User: What chemical problem does this site on the bacterial LXG domain-containing protein pose for a minibinder?

Target: MADLNSKLQQVKEGESFLEKMARIIPGYNGYVDRDNSREIDTILRNELARKLDENKVRTKNVVLNLSKHGKLFETDGVDKLEKKIDNATAKLRSASRGYSGAFDVSKVKEDKLNQLYSFDAMLFDTINEISATFELMENNSAANTDINETQQKAGKQLDDMLHKFDERENFLRNI

Starting binder: SEETRRIILYSIRLIGDGPRKLVQAIEDGDVDDAIRYARQYPKGPKTLKRLIEIWSEQLAEEAAEANN

A model of the two together, with the target as the first chain:
């Protein structure tokens, strides 16, 4: 878990955070005006969904590796993870549902804007951790070693990511 | 993918022999017939159908790359 004080410092220094995010996420350049804020929200959500979606190749490889080692009745949990990825990516991509990601930056206090940047940073960090867990699960399946721990961890991380996303969406609706 | 086809054949043997037409389709590399016959195999395990689905996706990806 990331240190809260560390995340708050990143938010307070949003300019340096923006340079980091722009290098990592193409087109992410901060919330500048009402129309731009909707675009940046969309860019973030689509990039998070894209990175999450990359793990579906890993789940397919896990199924193949389990089957190659004769573990034909141990694939249900991995299949459920793939479904969970599908549900999460759909939620991330289709979040334009009556609320607007286009808030009026001129009316948003700096501490609120920094909270939004903190949500973005936490979601990105969580997605990277999820990718690392799926990579480890795939490696363990290839080595014919137990995957139960990584499977459970990936499921929990996906739930936690969706919870953080819901908190961000609630924050945006009340901003 | 040839490796995925071999994994499917190995899996059918571990579960018990599947329907003759399904096995023949997989041996022939005919993924469309394998899908059709797998649907007609009412007691086939989920993993087998999932493997055939993965095989189909791999072949579709290979066909798309070959057209580039």

Model: It mixes greasy and charged side chains at close quarters. The target's helices present V63 and L64 among K60, S67, K68, T75, D76 and D79, while a loop carries G70, L72 and F73. A binder must cover the nonpolar groups without stranding the polar ones. All structures and outcomes here are computed predictions, untested by experiment. Among the residues discussed, those numbered 60 or higher are the target's and the rest are the binder's.

User: In the binder's second helix, R50 forms salt bridges with target D79 and E82 but sits near the like charge of K60. R6 and S56 make no lasting contact. Does R6K+R50L+S56L strengthen or weaken the complex?

Model: It is predicted to weaken it greatly, and no reliable binding pose emerges. Leucine cannot form arginine's salt bridges, but with three simultaneous changes the cause is unclear. The starting design remains the incumbent.

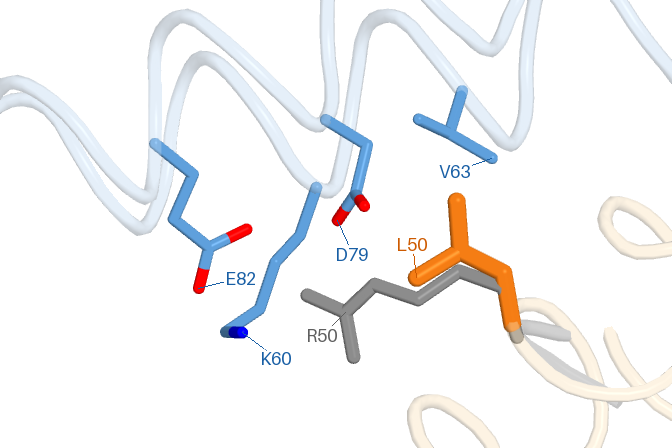
R50L near target K60, V63, D79 and E82, with the old side chain gray, the new one orange and target residues blue. These views use one predicted model apiece and draw its polar contacts as dashes; the text goes by what most predictions agree on, which may be fewer bonds.

User: S11 and L14, in the first helix, both rest against target L72. Does S11A+L14I+R50L make a better or worse binder?

Model: A worse one, by prediction, again with an uncertain pose. Isoleucine branches close to the backbone and may fit L72 less well than leucine, though its effect is not isolated.

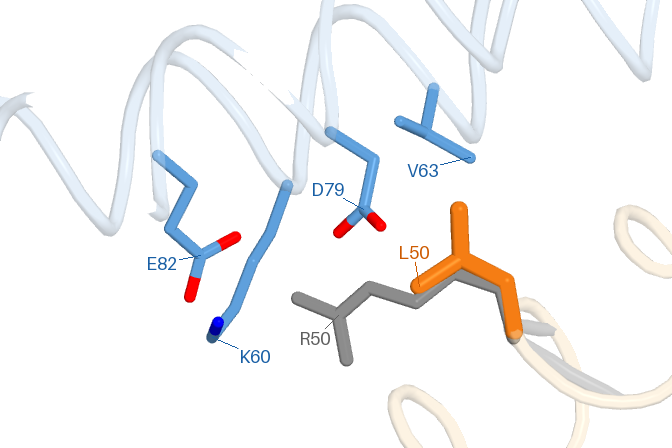
R50L with target K60, V63, D79 and E82.

User: Y10 only grazes target S67, K68 and G70. Would Y10N+S11Y+L14S, which also replaces those two neighbors of L72, help or hurt?

Model: Hurt, and badly, in the model, which finds no dependable pose. A bulky ring at 11 may crowd L72, while serine at 14 offers it little nonpolar surface.

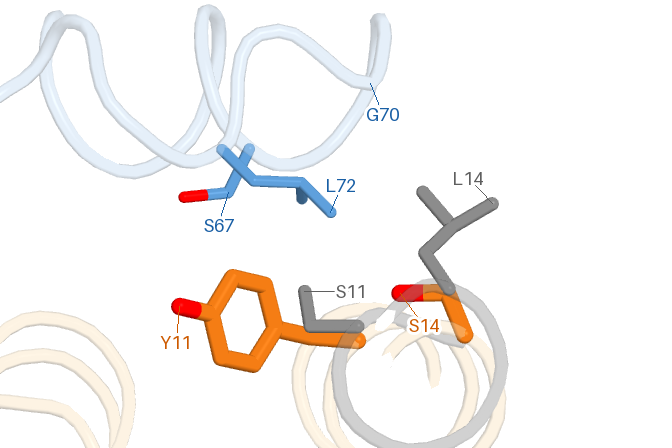
S11Y and L14S with target S67, G70 and L72.

User: P45, in the second helix, has no steady partner on the target. Is S11A+P45L+R50L, again altering the contacts with L72 and the acidic pair, stronger or weaker than the incumbent?

Model: Much stronger, as predicted, and it becomes the incumbent. A11 keeps the L72 contact, and L50 lies against D79, clear of the repulsion from K60. Binder Q40 and K43 now reach F73, and K46 forms a salt bridge with D76.

L45 makes no steady target contact, so removing proline may instead regularize the helix and position its neighbors. The earlier variant with S11A+R50L had L14I and kept the proline, so either difference could explain the contrast.

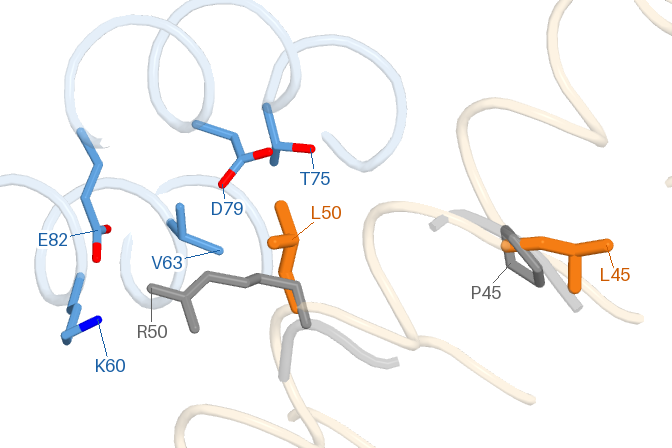
R50L and P45L, with target K60, V63, T75, D79 and E82.

User: Now I15 touches target L72, G44 skims L72 and F73, and L50 meets D79. Does I15M+G44N+L50R strengthen or weaken the complex?

Model: It weakens it sharply in the prediction. R50 recovers its salt bridges along with its unfavorable proximity to K60. N44 contacts L72 and L14 gains G70, but M15 nearly loses L72. Those salt bridges evidently do not guarantee a better interface.

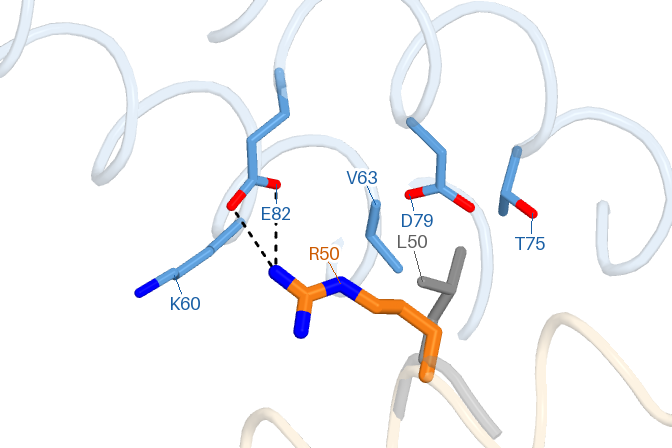
L50R with target K60, V63, T75, D79 and E82.

User: E3 pairs with target K68. T47 nestles against L72 and T75, hydrogen bonding to T75 and the L72 backbone. I54 covers K60, V63 and L64. Is the binder better or worse with E3V+T47I+I54W?

Model: Far worse, the model suggests, with no trustworthy pose. Valine removes a charge pair, isoleucine lacks threonine's hydroxyl, and tryptophan may be too large at 54. Any of these could contribute.

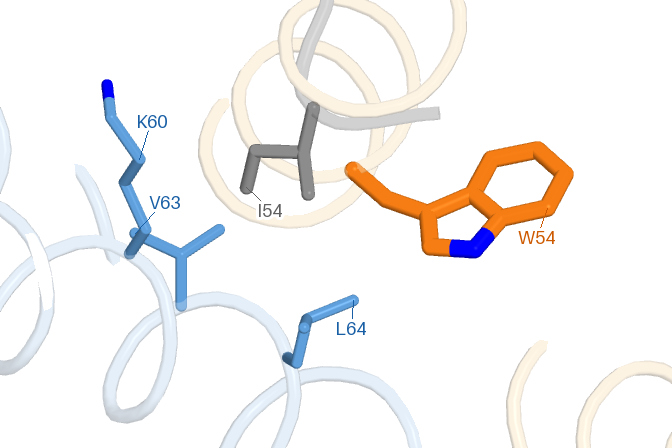
I54W overlaid on the incumbent's pose, with target K60, V63 and L64.

User: I7 lies across target L64, S67 and K68. Would E3W+I7T+T47M, which also replaces that salt bridge partner and the hydrogen-bonding threonine, help or hurt?

Model: It is expected to hurt severely, and the binder has no convincing placement. As in the previous variant, both the acid at 3 and the hydroxyl at 47 are gone, so their roles cannot be separated.

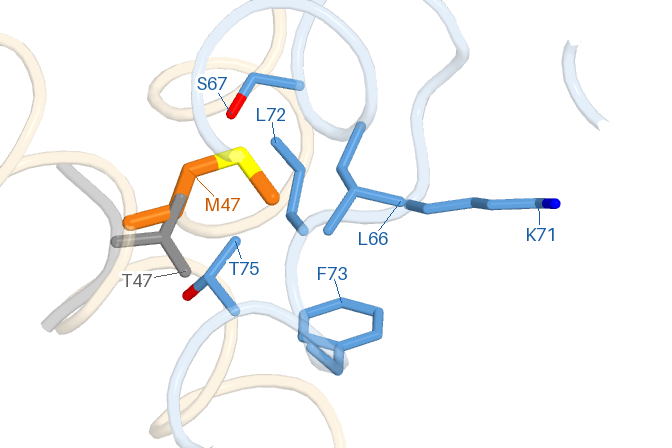
T47M overlaid on the incumbent's pose, with target L66, S67, K71, L72, F73 and T75.

User: T4 touches target L64, while A11 and I15 touch L72. Is T4I+A11L+I15M stronger or weaker than the incumbent?

Model: Much weaker, by prediction. I4 and L11 keep their partners, but M15 loses L72. Y10 gains L72, L14 shifts from L72 to F73, and E3 leans on K68, while L51 and I54 both let go of L64. Extra bulk at 11 may push the binder out of register.

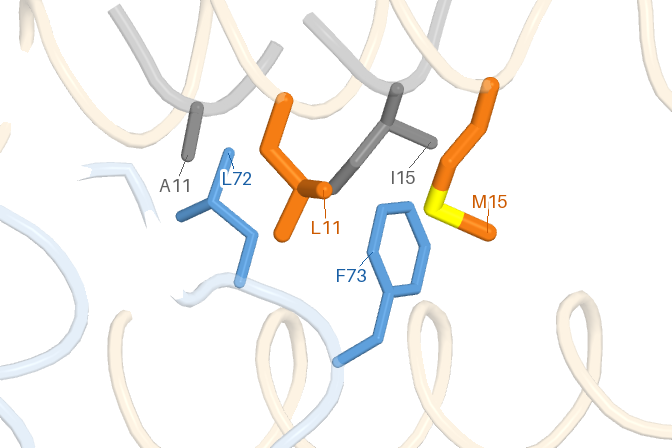
A11L and I15M with target L72 and F73.

User: L51 sits on target L64 and S67, with T4 also on L64 and L50 on D79. Does T4Y+L50M+L51H strengthen or weaken the complex?

Model: The prediction is a large weakening, without a settled pose. Polar histidine and bulky tyrosine may both be poor partners for the greasy L64.

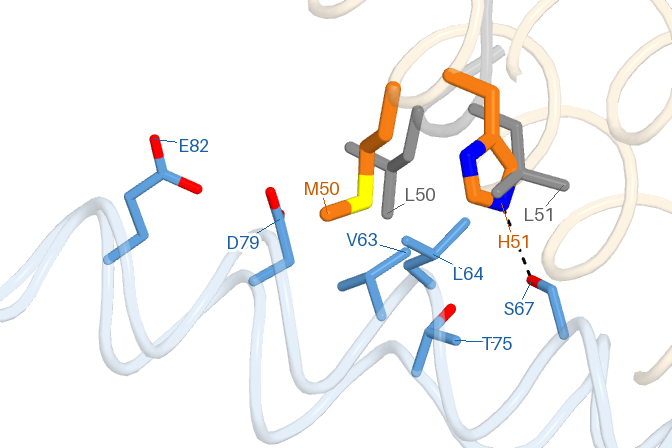
L51H and L50M with target V63, L64, S67, T75, D79 and E82.

User: Q40 rests on target F73, I7 spans L64, S67 and K68, and T47 bonds to L72 and T75. Does I7N+Q40M+T47W give a better or worse binder?

Model: A far worse predicted binder, whose position is unresolved. Tryptophan probably cannot fit where threonine approaches the loop backbone, and asparagine gives up nonpolar surface at 7.

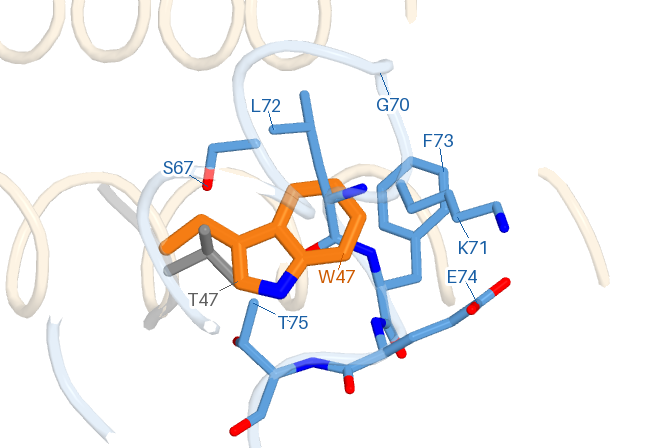
T47W overlaid on the incumbent's pose, with target S67, G70, K71, L72, F73, E74 and T75.

User: E57 lies against target K60 and forms a salt bridge with it. Would I15N+T47Q+E57L, which also changes two contacts with L72, help or hurt?

Model: Hurt considerably, according to the model, with no credible pose. Glutamine can hydrogen bond but may be too long to replace threonine. The variant also removes a charge pair and puts a polar group beside L72.

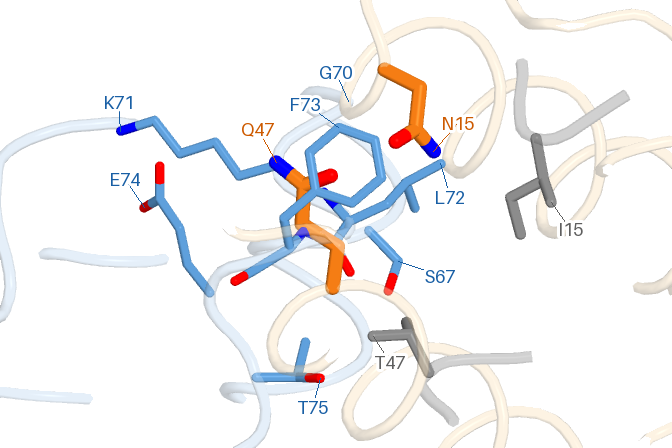
T47Q and I15N overlaid on the incumbent's pose, with target S67, G70, K71, L72, F73, E74 and T75.

User: E3 pairs with target K68, G44 brushes the loop, and L50 touches D79. Is E3D+G44N+L50I stronger or weaker than the incumbent?

Model: It is computed to be much weaker. D3 loses K68, probably because aspartate is shorter, and L51 loses L64. I50 keeps D79, while N44 contacts L72 and hydrogen bonds to the F73 backbone. That added bond apparently does not compensate.

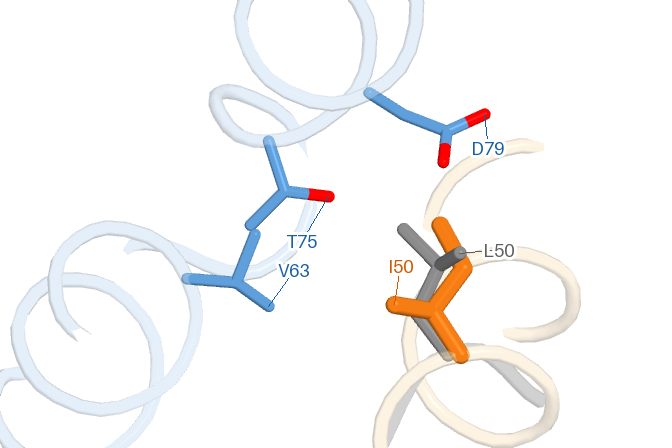
L50I with target V63, T75 and D79.

User: I7 covers target L64, S67 and K68, Q40 meets F73, and L50 meets D79. Does I7T+Q40E+L50M strengthen or weaken the complex?

Model: Neither; predicted binding is about level, and the incumbent stays. T7 loses L64 but keeps its other partners, E40 retains F73, and E3 presses against K68. M50 reaches V63 and T75 as well as D79, so gains may offset losses. I7T and L50M can thus be tolerated, which casts suspicion on their companions in the earlier variants.

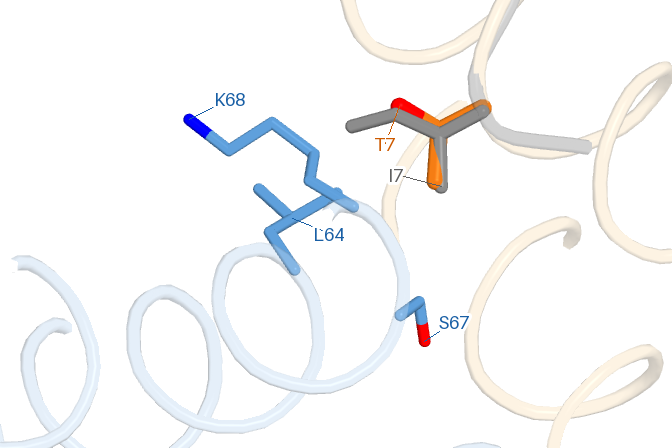
I7T with target L64, S67 and K68.

User: With E3 paired to target K68, and A11 and L14 on L72, does E3Y+A11V+L14V make a better or worse binder?

Model: A much worse one in the prediction. Y3 trades the salt bridge for a hydrogen bond. V11 still touches L72, but V14 hardly reaches it, I15 loses it, and I54 loses L64. A larger residue at 11 and a shorter one at 14 seem to spoil the fit around L72.

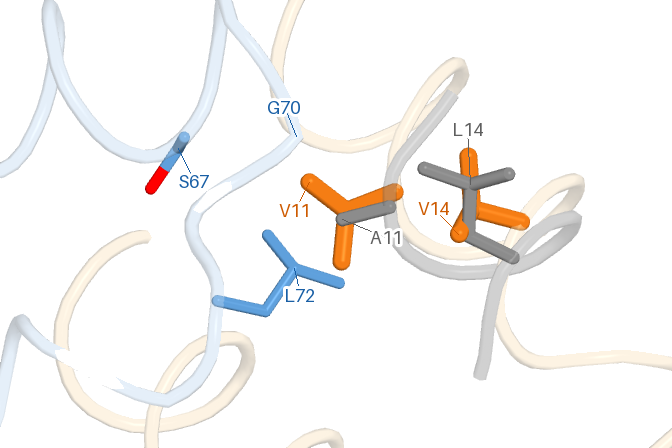
A11V and L14V with target S67, G70 and L72.

User: S1, at the binder's tip, and G18, in its first helix, have no stable target contacts, while Q40 touches F73. Would S1A+G18T+Q40L help or hurt?

Model: Help, the model predicts, and this becomes the incumbent. L40 lies on F73, T18 lightly touches that ring, and K46 adds a salt bridge with D79. A1 stays uninvolved. Leucine plausibly suits an aromatic surface better than glutamine, though no change is tested alone.

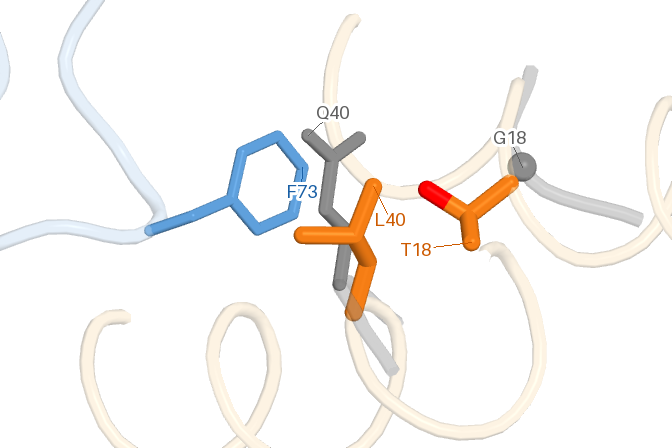
Q40L and G18T with target F73.

User: Which design comes out best overall?

Model: That one, carrying S1A+S11A+G18T+Q40L+P45L+R50L. It is predicted to bind far better than the start, with a confidently modelled interface.

Final binder: AEETRRIILYAIRLIGDTPRKLVQAIEDGDVDDAIRYARLYPKGLKTLKLLIEIWSEQLAEEAAEANN

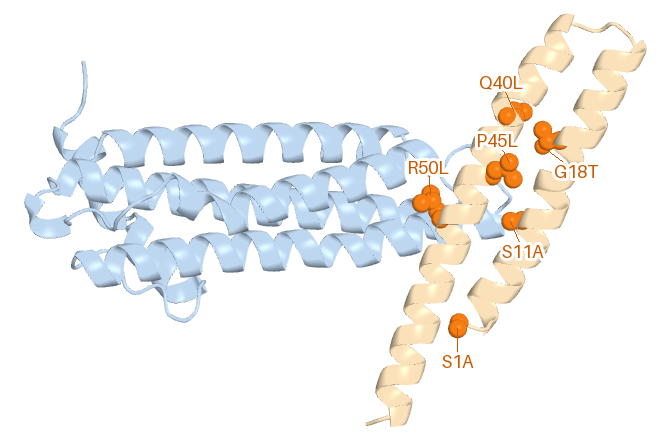
The final complex, with the target pale blue, the binder pale orange and side chains differing from the start as orange spheres.

User: What does this target want from a binder?

Model: The predictions favor a close nonpolar fit around its loop: small A11 with L14 and I15 against L72, and L40 with K43 against F73. They favor keeping T47, whose hydroxyl can bond to T75 and the L72 backbone; every variant replacing it loses a reliable pose.

Along the target's helices, they favor L51 and I54 over L64, supported by T4, with isoleucine or threonine at 7 and leucine or methionine at 50. Complementary charges complete the interface: E3 with K68, E57 with K60, and K46 with D76 and D79. Leucine at 45 may help by supporting the helix.

They disfavor bulk at 11, shortening L14, replacing E3 or I15, asparagine at 44, and large rings at 4, 47 or 54. Because the changes come in groups, each preference remains an inference.